The target is the tellurite resistance protein TerB from Enhygromyxa salina, or possibly one domain of it. The site is mostly helical, with hydrophobic side chains bordered by charged ones, arginines especially. The binder is a 67-residue minibinder that meets it with its first and third helices.

Target sequence: MAERDRILASLRVWVATAWADGTIADPERAALRRLIGYAQISEAEKAEAQTWLDSPINLEVGDLHELSLVRRQFIYRVAAALTRVDDNVDSAERALLDKLRAALDVDPGEAAEPDPE

Starting binder: DDEDEEIKILLRIARELLSILKRIVKDSDDPEKREELIEPIAEVLERPTNPEELVEEILKIAFQYFL

Co-folded model of the target and the binder:
Amino acid sequence: MAERDRILASLRVWVATAWADGTIADPERAALRRLIGYAQISEAEKAEAQTWLDSPINLEVGDLHELSLVRRQFIYRVAAALTRVDDNVDSAERALLDKLRAALDVDPGEAAEPDPE
Amino acid sequence: DDEDEEIKILLRIARELLSILKRIVKDSDDPEKREELIEPIAEVLERPTNPEELVEEILKIAFQYFL
Repeated sequence: MAERDRILASLRVWVATAWADGTIADPERAALRRLIGYAQISEAEKAEAQTWLDSPINLEVGDLHELSLVRRQFIYRVAAALTRVDDNVDSAERALLDKLRAALDVDPGEAAEPDPE
Repeated sequence: DDEDEEIKILLRIARELLSILKRIVKDSDDPEKREELIEPIAEVLERPTNPEELVEEILKIAFQYFL
């Protein structure tokens, strides 16, 4: 699987996560636009990903489950960070994160990184 | 306001990315990979940058490390 395909699939997962309750708040949408803009993918791929912010998309993990543990954890942790806009996670977002964690076969990240800095 | 919330989200993402990158460095037994990550991260953290540039620099490192 090409690196750009992995990046694009990861972006799709993050956008789908943001749609978990059927909406994306304006600050969350703006943050996702920046994430997409920073990705090392083609301009055509960036344009496609930007369209995902306009209407809900389904969570699709695809071949991402084949990635190394570190990469799968990275995908999950960013998704989790996106759902905690105000430190609250509603039931729809939690259910989606649980589905994502299971599909990626990752630990739920019980221990926050112990680095206090 | 909305800009404050956007910046909070970006910083939260950057914090998660730093945590994972730090774990890669800690768990790696490849000294070259450690230096590949430690020096760029330290350089970004030492520079006075606005939150948006901080996130951009961290994301570039993370995307590069994904291959």

Every structure and binding outcome here is computed by a prediction model, not measured. Changes always refer to the binder, and the starting design is the initial running best.

## Variant 1: I13L + E52Q

The complex with I13L + E52Q is likely looser than with the running best. Binder I13, in helix 1, rests against target V78 and L82, while E52, in helix 3, forms a salt bridge with target R34. The variant has no reliable pose, so its contacts are unknown. Leucine's different branching or the lost charge could be responsible.

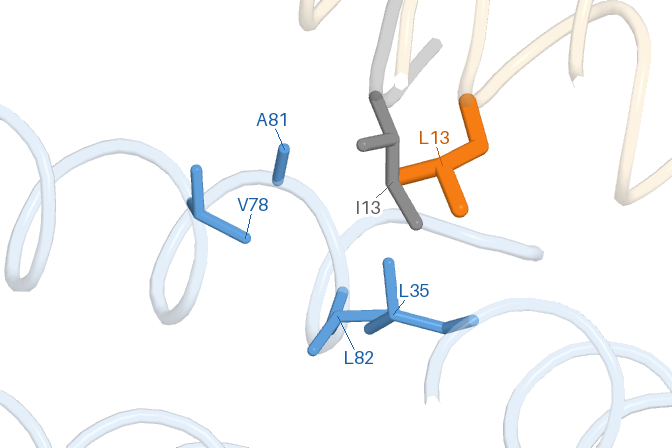
I13L near target L35, V78, A81 and L82, with the old side chain gray, the new one orange and target residues blue. Throughout, dashed lines are the polar contacts of just the one model drawn; some don't hold up in repeat predictions, and the text doesn't count them.

## Variant 2: E5A + S19K

Introduce E5A + S19K and you get no predicted shift in binding. Both sit in helix 1. Alanine touches target P27 just as glutamate does, and position 19 has no consistent partner as serine or lysine. Neither original side chain seems essential.

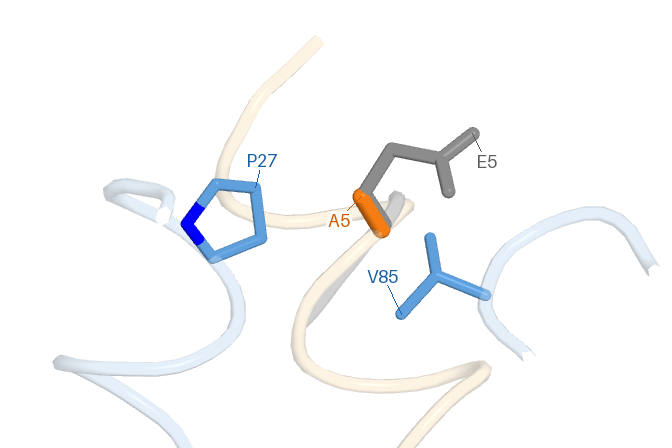
E5A with target P27 and V85.

## Variant 3: E5K + R23K

E5K + R23K is predicted to leave the binder on par with the running best. Position 5 stays against target P27 despite the charge reversal. Further along helix 1, lysine at 23 still puts a positive charge near target R77, so any repulsion presumably remains.

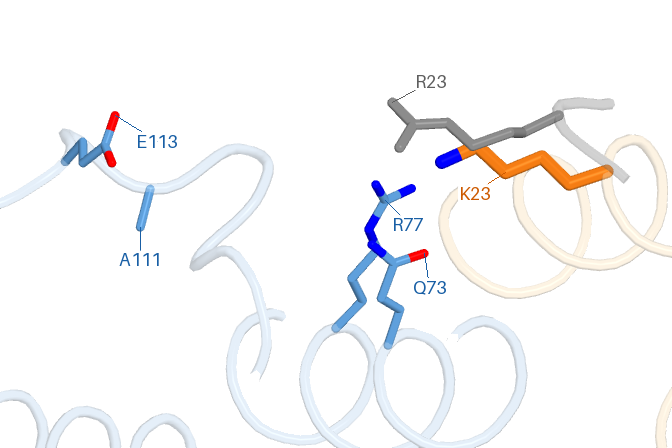
R23K with target Q73, R77, A111 and E113.

## Variant 4: I9M + R23F

I9M + R23F is predicted to reduce affinity. Binder I9 nestles among target P27, E28, A31 and V85, and flexible methionine may fill that space less well. Phenylalanine removes the charge near target R77 but adds bulk. With no dependable pose, I can't assign the loss to either change.

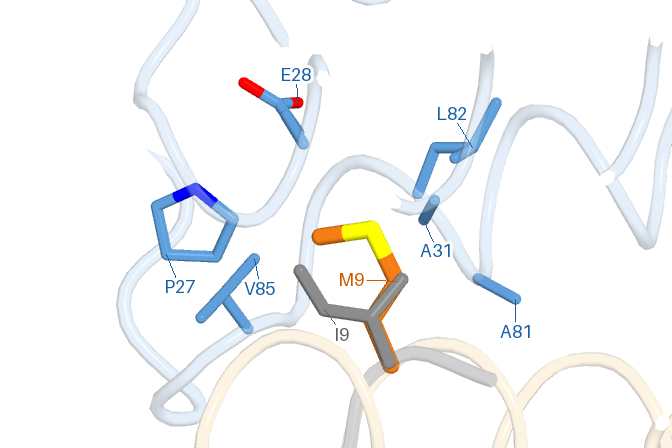
I9M with target P27, E28, A31, A81, L82 and V85.

## Variant 5: E16R + E56M

Following E16R + E56M, the modelled complex is about equally stable. In helix 1, position 16 gives up its salt bridge with target R77 and leans on A81. In helix 3, methionine at 56 reaches target I7, L35 and A39 as well as Y38. The pose shifts, and binder R12 loses its hydrogen bond to the target R84 backbone. Extra hydrophobic contact may offset the polar losses.

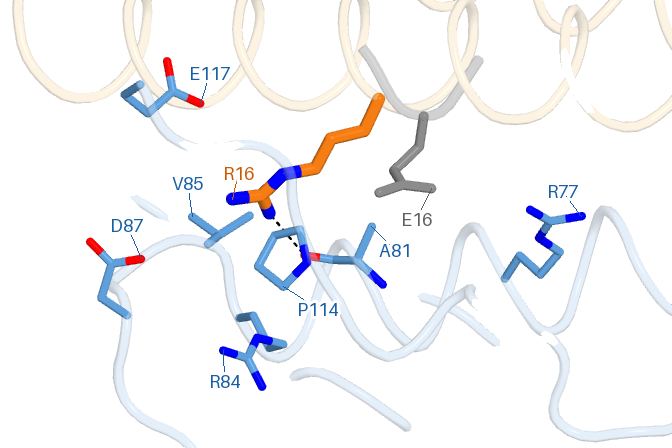
E16R with target R77, A81, R84 and neighbors.

## Variant 6: D2V + E6A

The complex with D2V + E6A is likely tighter, and this becomes the running best. Near the start of helix 1, valine replaces an aspartate that sits close to target D26, plausibly trading repulsion for simple contact. Alanine at 6 still meets target A30 and A31. Its position loses a salt bridge to target R34, but binder E3 picks one up, which may cover the cost.

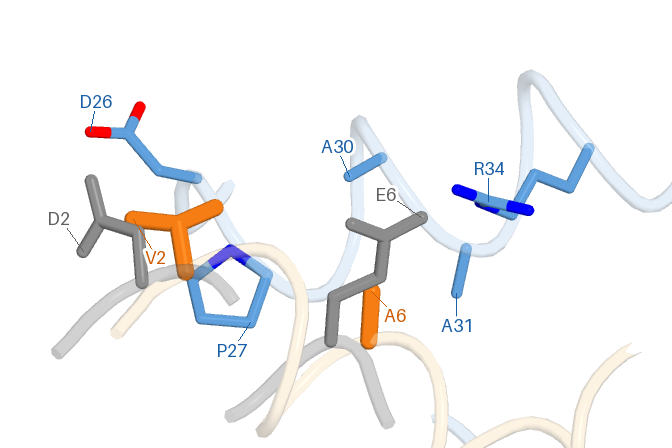
D2V and E6A with target D26, P27, A30, A31 and R34.

## Variant 7: V2T + E5R

Add V2T + E5R and predicted binding stays about level. Threonine, uncharged and shaped like valine, keeps the contact with target D26, and arginine keeps the one with P27. Position 2 apparently needn't be strictly hydrophobic, and position 5 looks indifferent to charge.

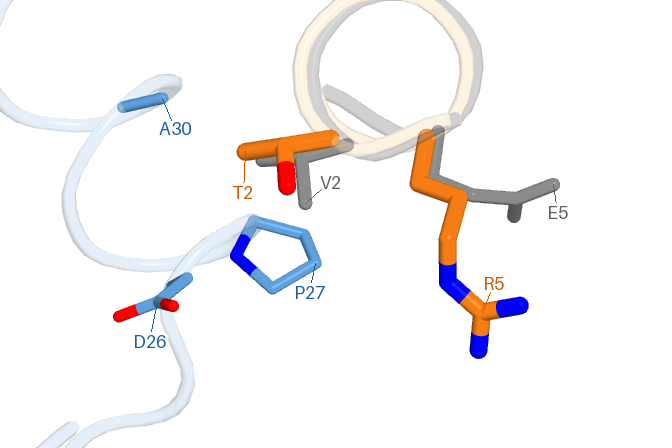
V2T and E5R with target D26, P27 and A30.

## Variant 8: F63M + L67K

With F63M + L67K, the binder is predicted to match the running best. In helix 3, methionine keeps target I7 but exchanges Y38 and A39 for Q40. The terminal L67 touches target F74 and hydrogen bonds through its backbone to R6, whereas lysine only grazes target E3, R6 and R71. The contacts don't explain why these losses are tolerated.

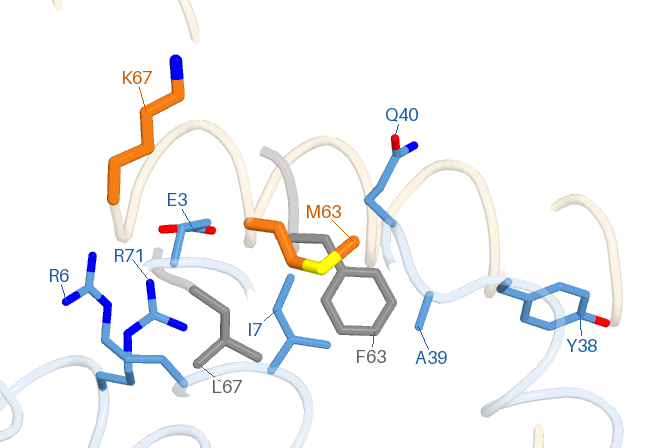
F63M and L67K with target E3, R6, I7, Y38, A39, Q40 and R71.

## Variant 9: A6Y + F63I

A6Y + F63I is predicted to cut affinity sharply, and no trustworthy pose emerges. Binder A6 lies against target A30 and A31, where a tyrosine ring probably has little room. Isoleucine at 63 may also lack the reach of phenylalanine or methionine toward target I7. Either could contribute.

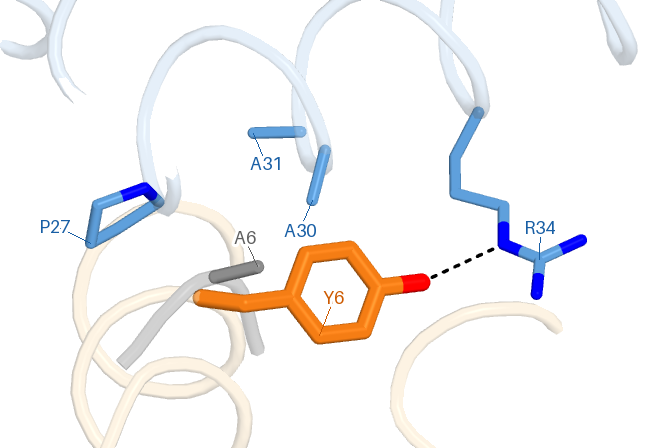
A6Y with target P27, A30, A31 and R34.

## Variant 10: I20F + Q64K

Following I20F + Q64K, the modelled complex is more stable, so both changes carry forward. In the running best, helix 1's I20 only brushes target V70 and F74. Phenylalanine lies against V70, Q73, F74 and R77, suggesting the ring fills spare room. In helix 3, position 64 goes from grazing target Q40 to no regular contact. F20 is the likelier contributor, though it isn't tested alone.

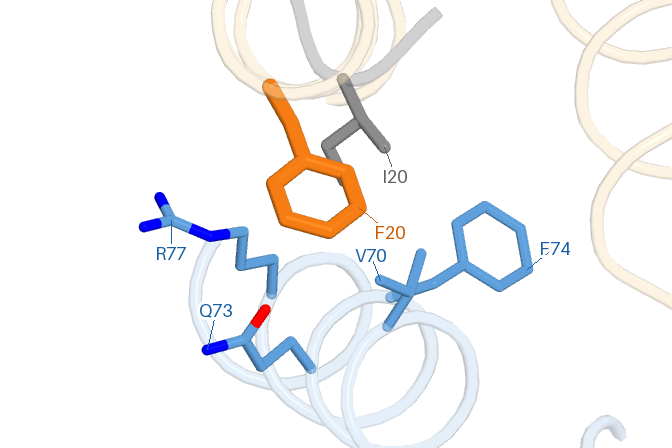
I20F with target V70, Q73, F74 and R77.

## Variant 11: V2I + L10E

The complex with V2I + L10E is likely looser than with the running best. Isoleucine keeps the contact with target D26. Glutamate at 10, in helix 1, still touches target A31 and R34 and even adds a salt bridge to R34. Stripping water from a carboxylate there may cost more than the bridge repays.

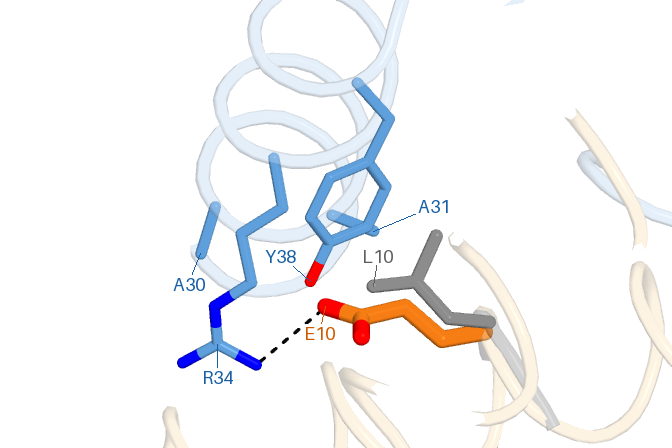
L10E with target A30, A31, R34 and Y38.

## Variant 12: L10Q + F66I

Bring in L10Q + F66I and you get a predicted decline in binding. Glutamine hydrogen bonds to target R34, but binder A6 loses target A30 and A31. Isoleucine at the end of helix 3 keeps F66's contacts with target V70 and F74 and its backbone bond to R71, with a smaller surface. Both polar replacements at 10 suggest a preference for leucine, though each comes with a second change.

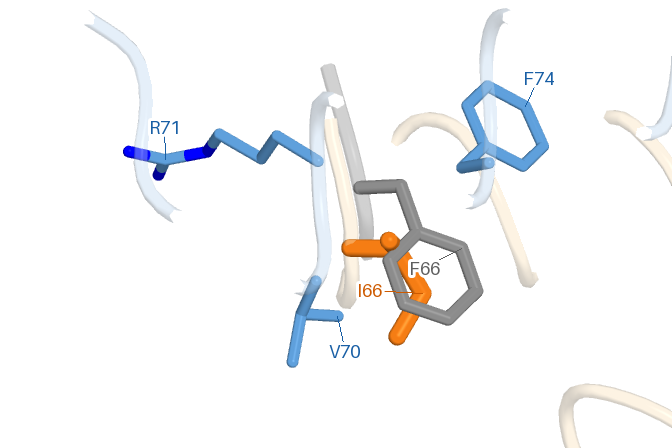
F66I with target V70, R71 and F74.

## Variant 13: I13V + R23E

I13V + R23E is predicted to make the binder superior to the running best, which it replaces. Valine keeps target V78, A81 and L82, and retains the beta branching that leucine lacks. Glutamate at 23 has no stable contact here, but it removes the positive charge beside target R77. Relieved repulsion is a plausible explanation, though valine may also fit better.

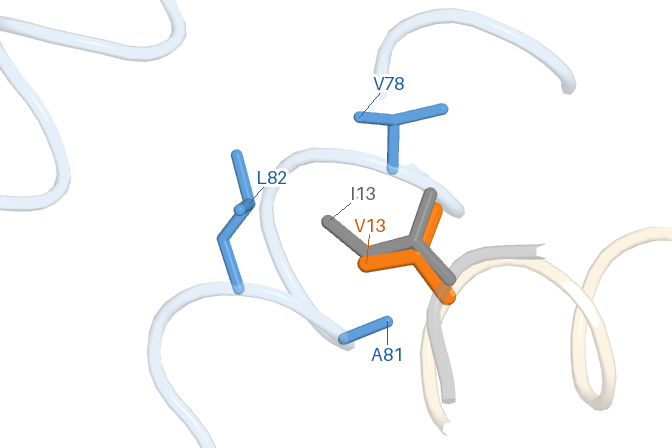
I13V with target V78, A81 and L82.

## Variant 14: L17A + F66Y

L17A + F66Y is expected to lower affinity. Binder L17, in helix 1, presses against target F74, which alanine hardly reaches. Tyrosine at 66 keeps target V70 and F74 but loses the backbone hydrogen bond to R71. Thinner hydrophobic cover around F74 may be the problem, or the added hydroxyl may fit poorly.

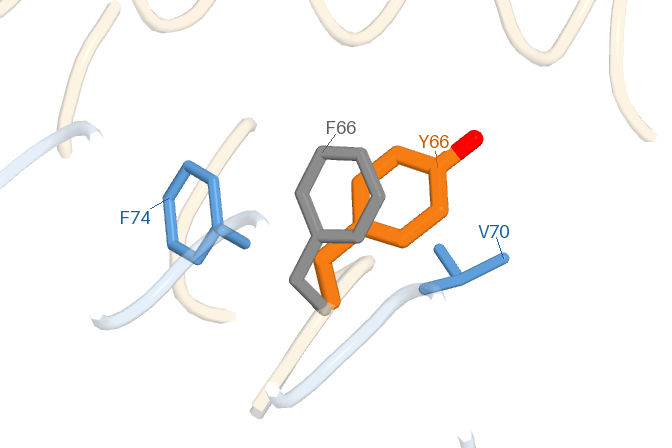
F66Y with target V70 and F74.

## Variant 15: D27V + L59I

Following D27V + L59I, the complex is predicted to be more stable, giving a new running best. In helix 3, isoleucine at 59 touches target L35 as well as Y38, restoring a contact lost in variant 13, and binder F63 regains target A39. A snugger fit there may outweigh binder R12 losing its hydrogen bond to target R84. Position 27, in helix 1, has no steady partner either way.

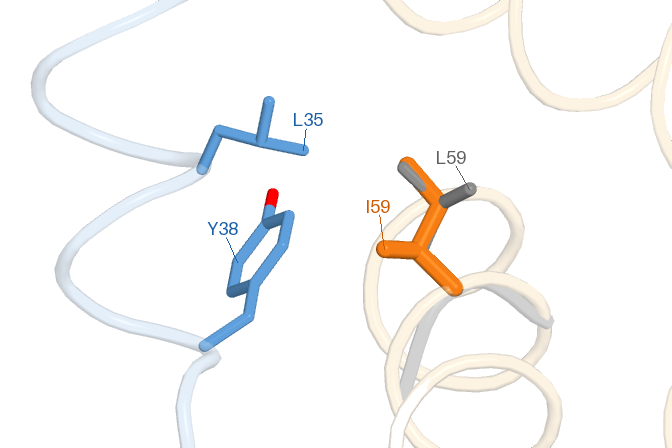
L59I with target L35 and Y38.

## Variant 16: L21I + P40D

The complex with L21I + P40D is likely tighter, and both changes are kept. Neither position 21 in helix 1 nor 40 in helix 2 consistently touches the target, before or after. Elsewhere, binder L17 gains target V78, and I24 and F66 gain V70, while F66 loses its backbone bond to R71. The binder's helices may settle differently, but direct contacts don't explain the gain.

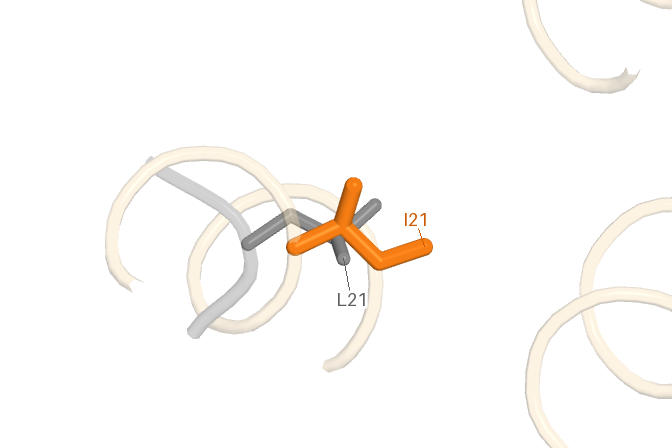
L21I, with no target residue close enough to draw.

## The best design and what the target wants

Variant 16 is the best overall, with a confidently modelled interface and far better predicted binding than the start. It carries D2V + E6A + I13V + I20F + L21I + R23E + D27V + P40D + L59I + Q64K.

Final binder: DVEDEAIKILLRVARELLSFIKEIVKVSDDPEKREELIEDIAEVLERPTNPEELVEEIIKIAFKYFL

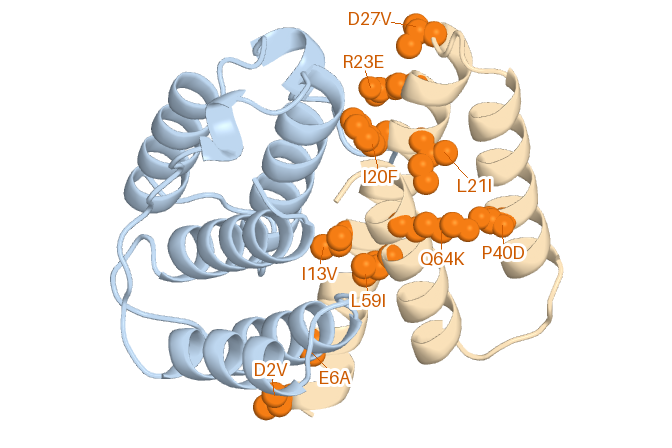
The whole final complex, with the target pale blue, the binder pale orange and side chains that differ from the start as orange spheres.

The predictions favor a hydrophobic face fitted closely to the target, with the caveat that every change is tested in a pair. On helix 1, that means small A6 against target A30 and A31, aliphatic I9 and L10 around target A31, and compact V13 against target A81 and L82. Binder L17, F20 and F66 surround target F74. On helix 3, I59 and F63 cover target L35 and Y38, though methionine is tolerated at 63.

Around that face, the predictions favor acids near the target's arginines. In the final model, binder E3 and E52 pair with target R34, and E16 and E23 with target R77. An uncharged residue suits position 2, beside target D26, while position 5 accepts a wide range.

The predictions argue against bulk at 6, polar residues at 10, shrinking 17 and like charges facing target D26 or R77. They also suggest caution with methionine at 9, leucine at 13, isoleucine at 63 and replacing F66. An added salt bridge or hydrogen bond is no guarantee of better predicted binding when it takes the place of a hydrophobic contact.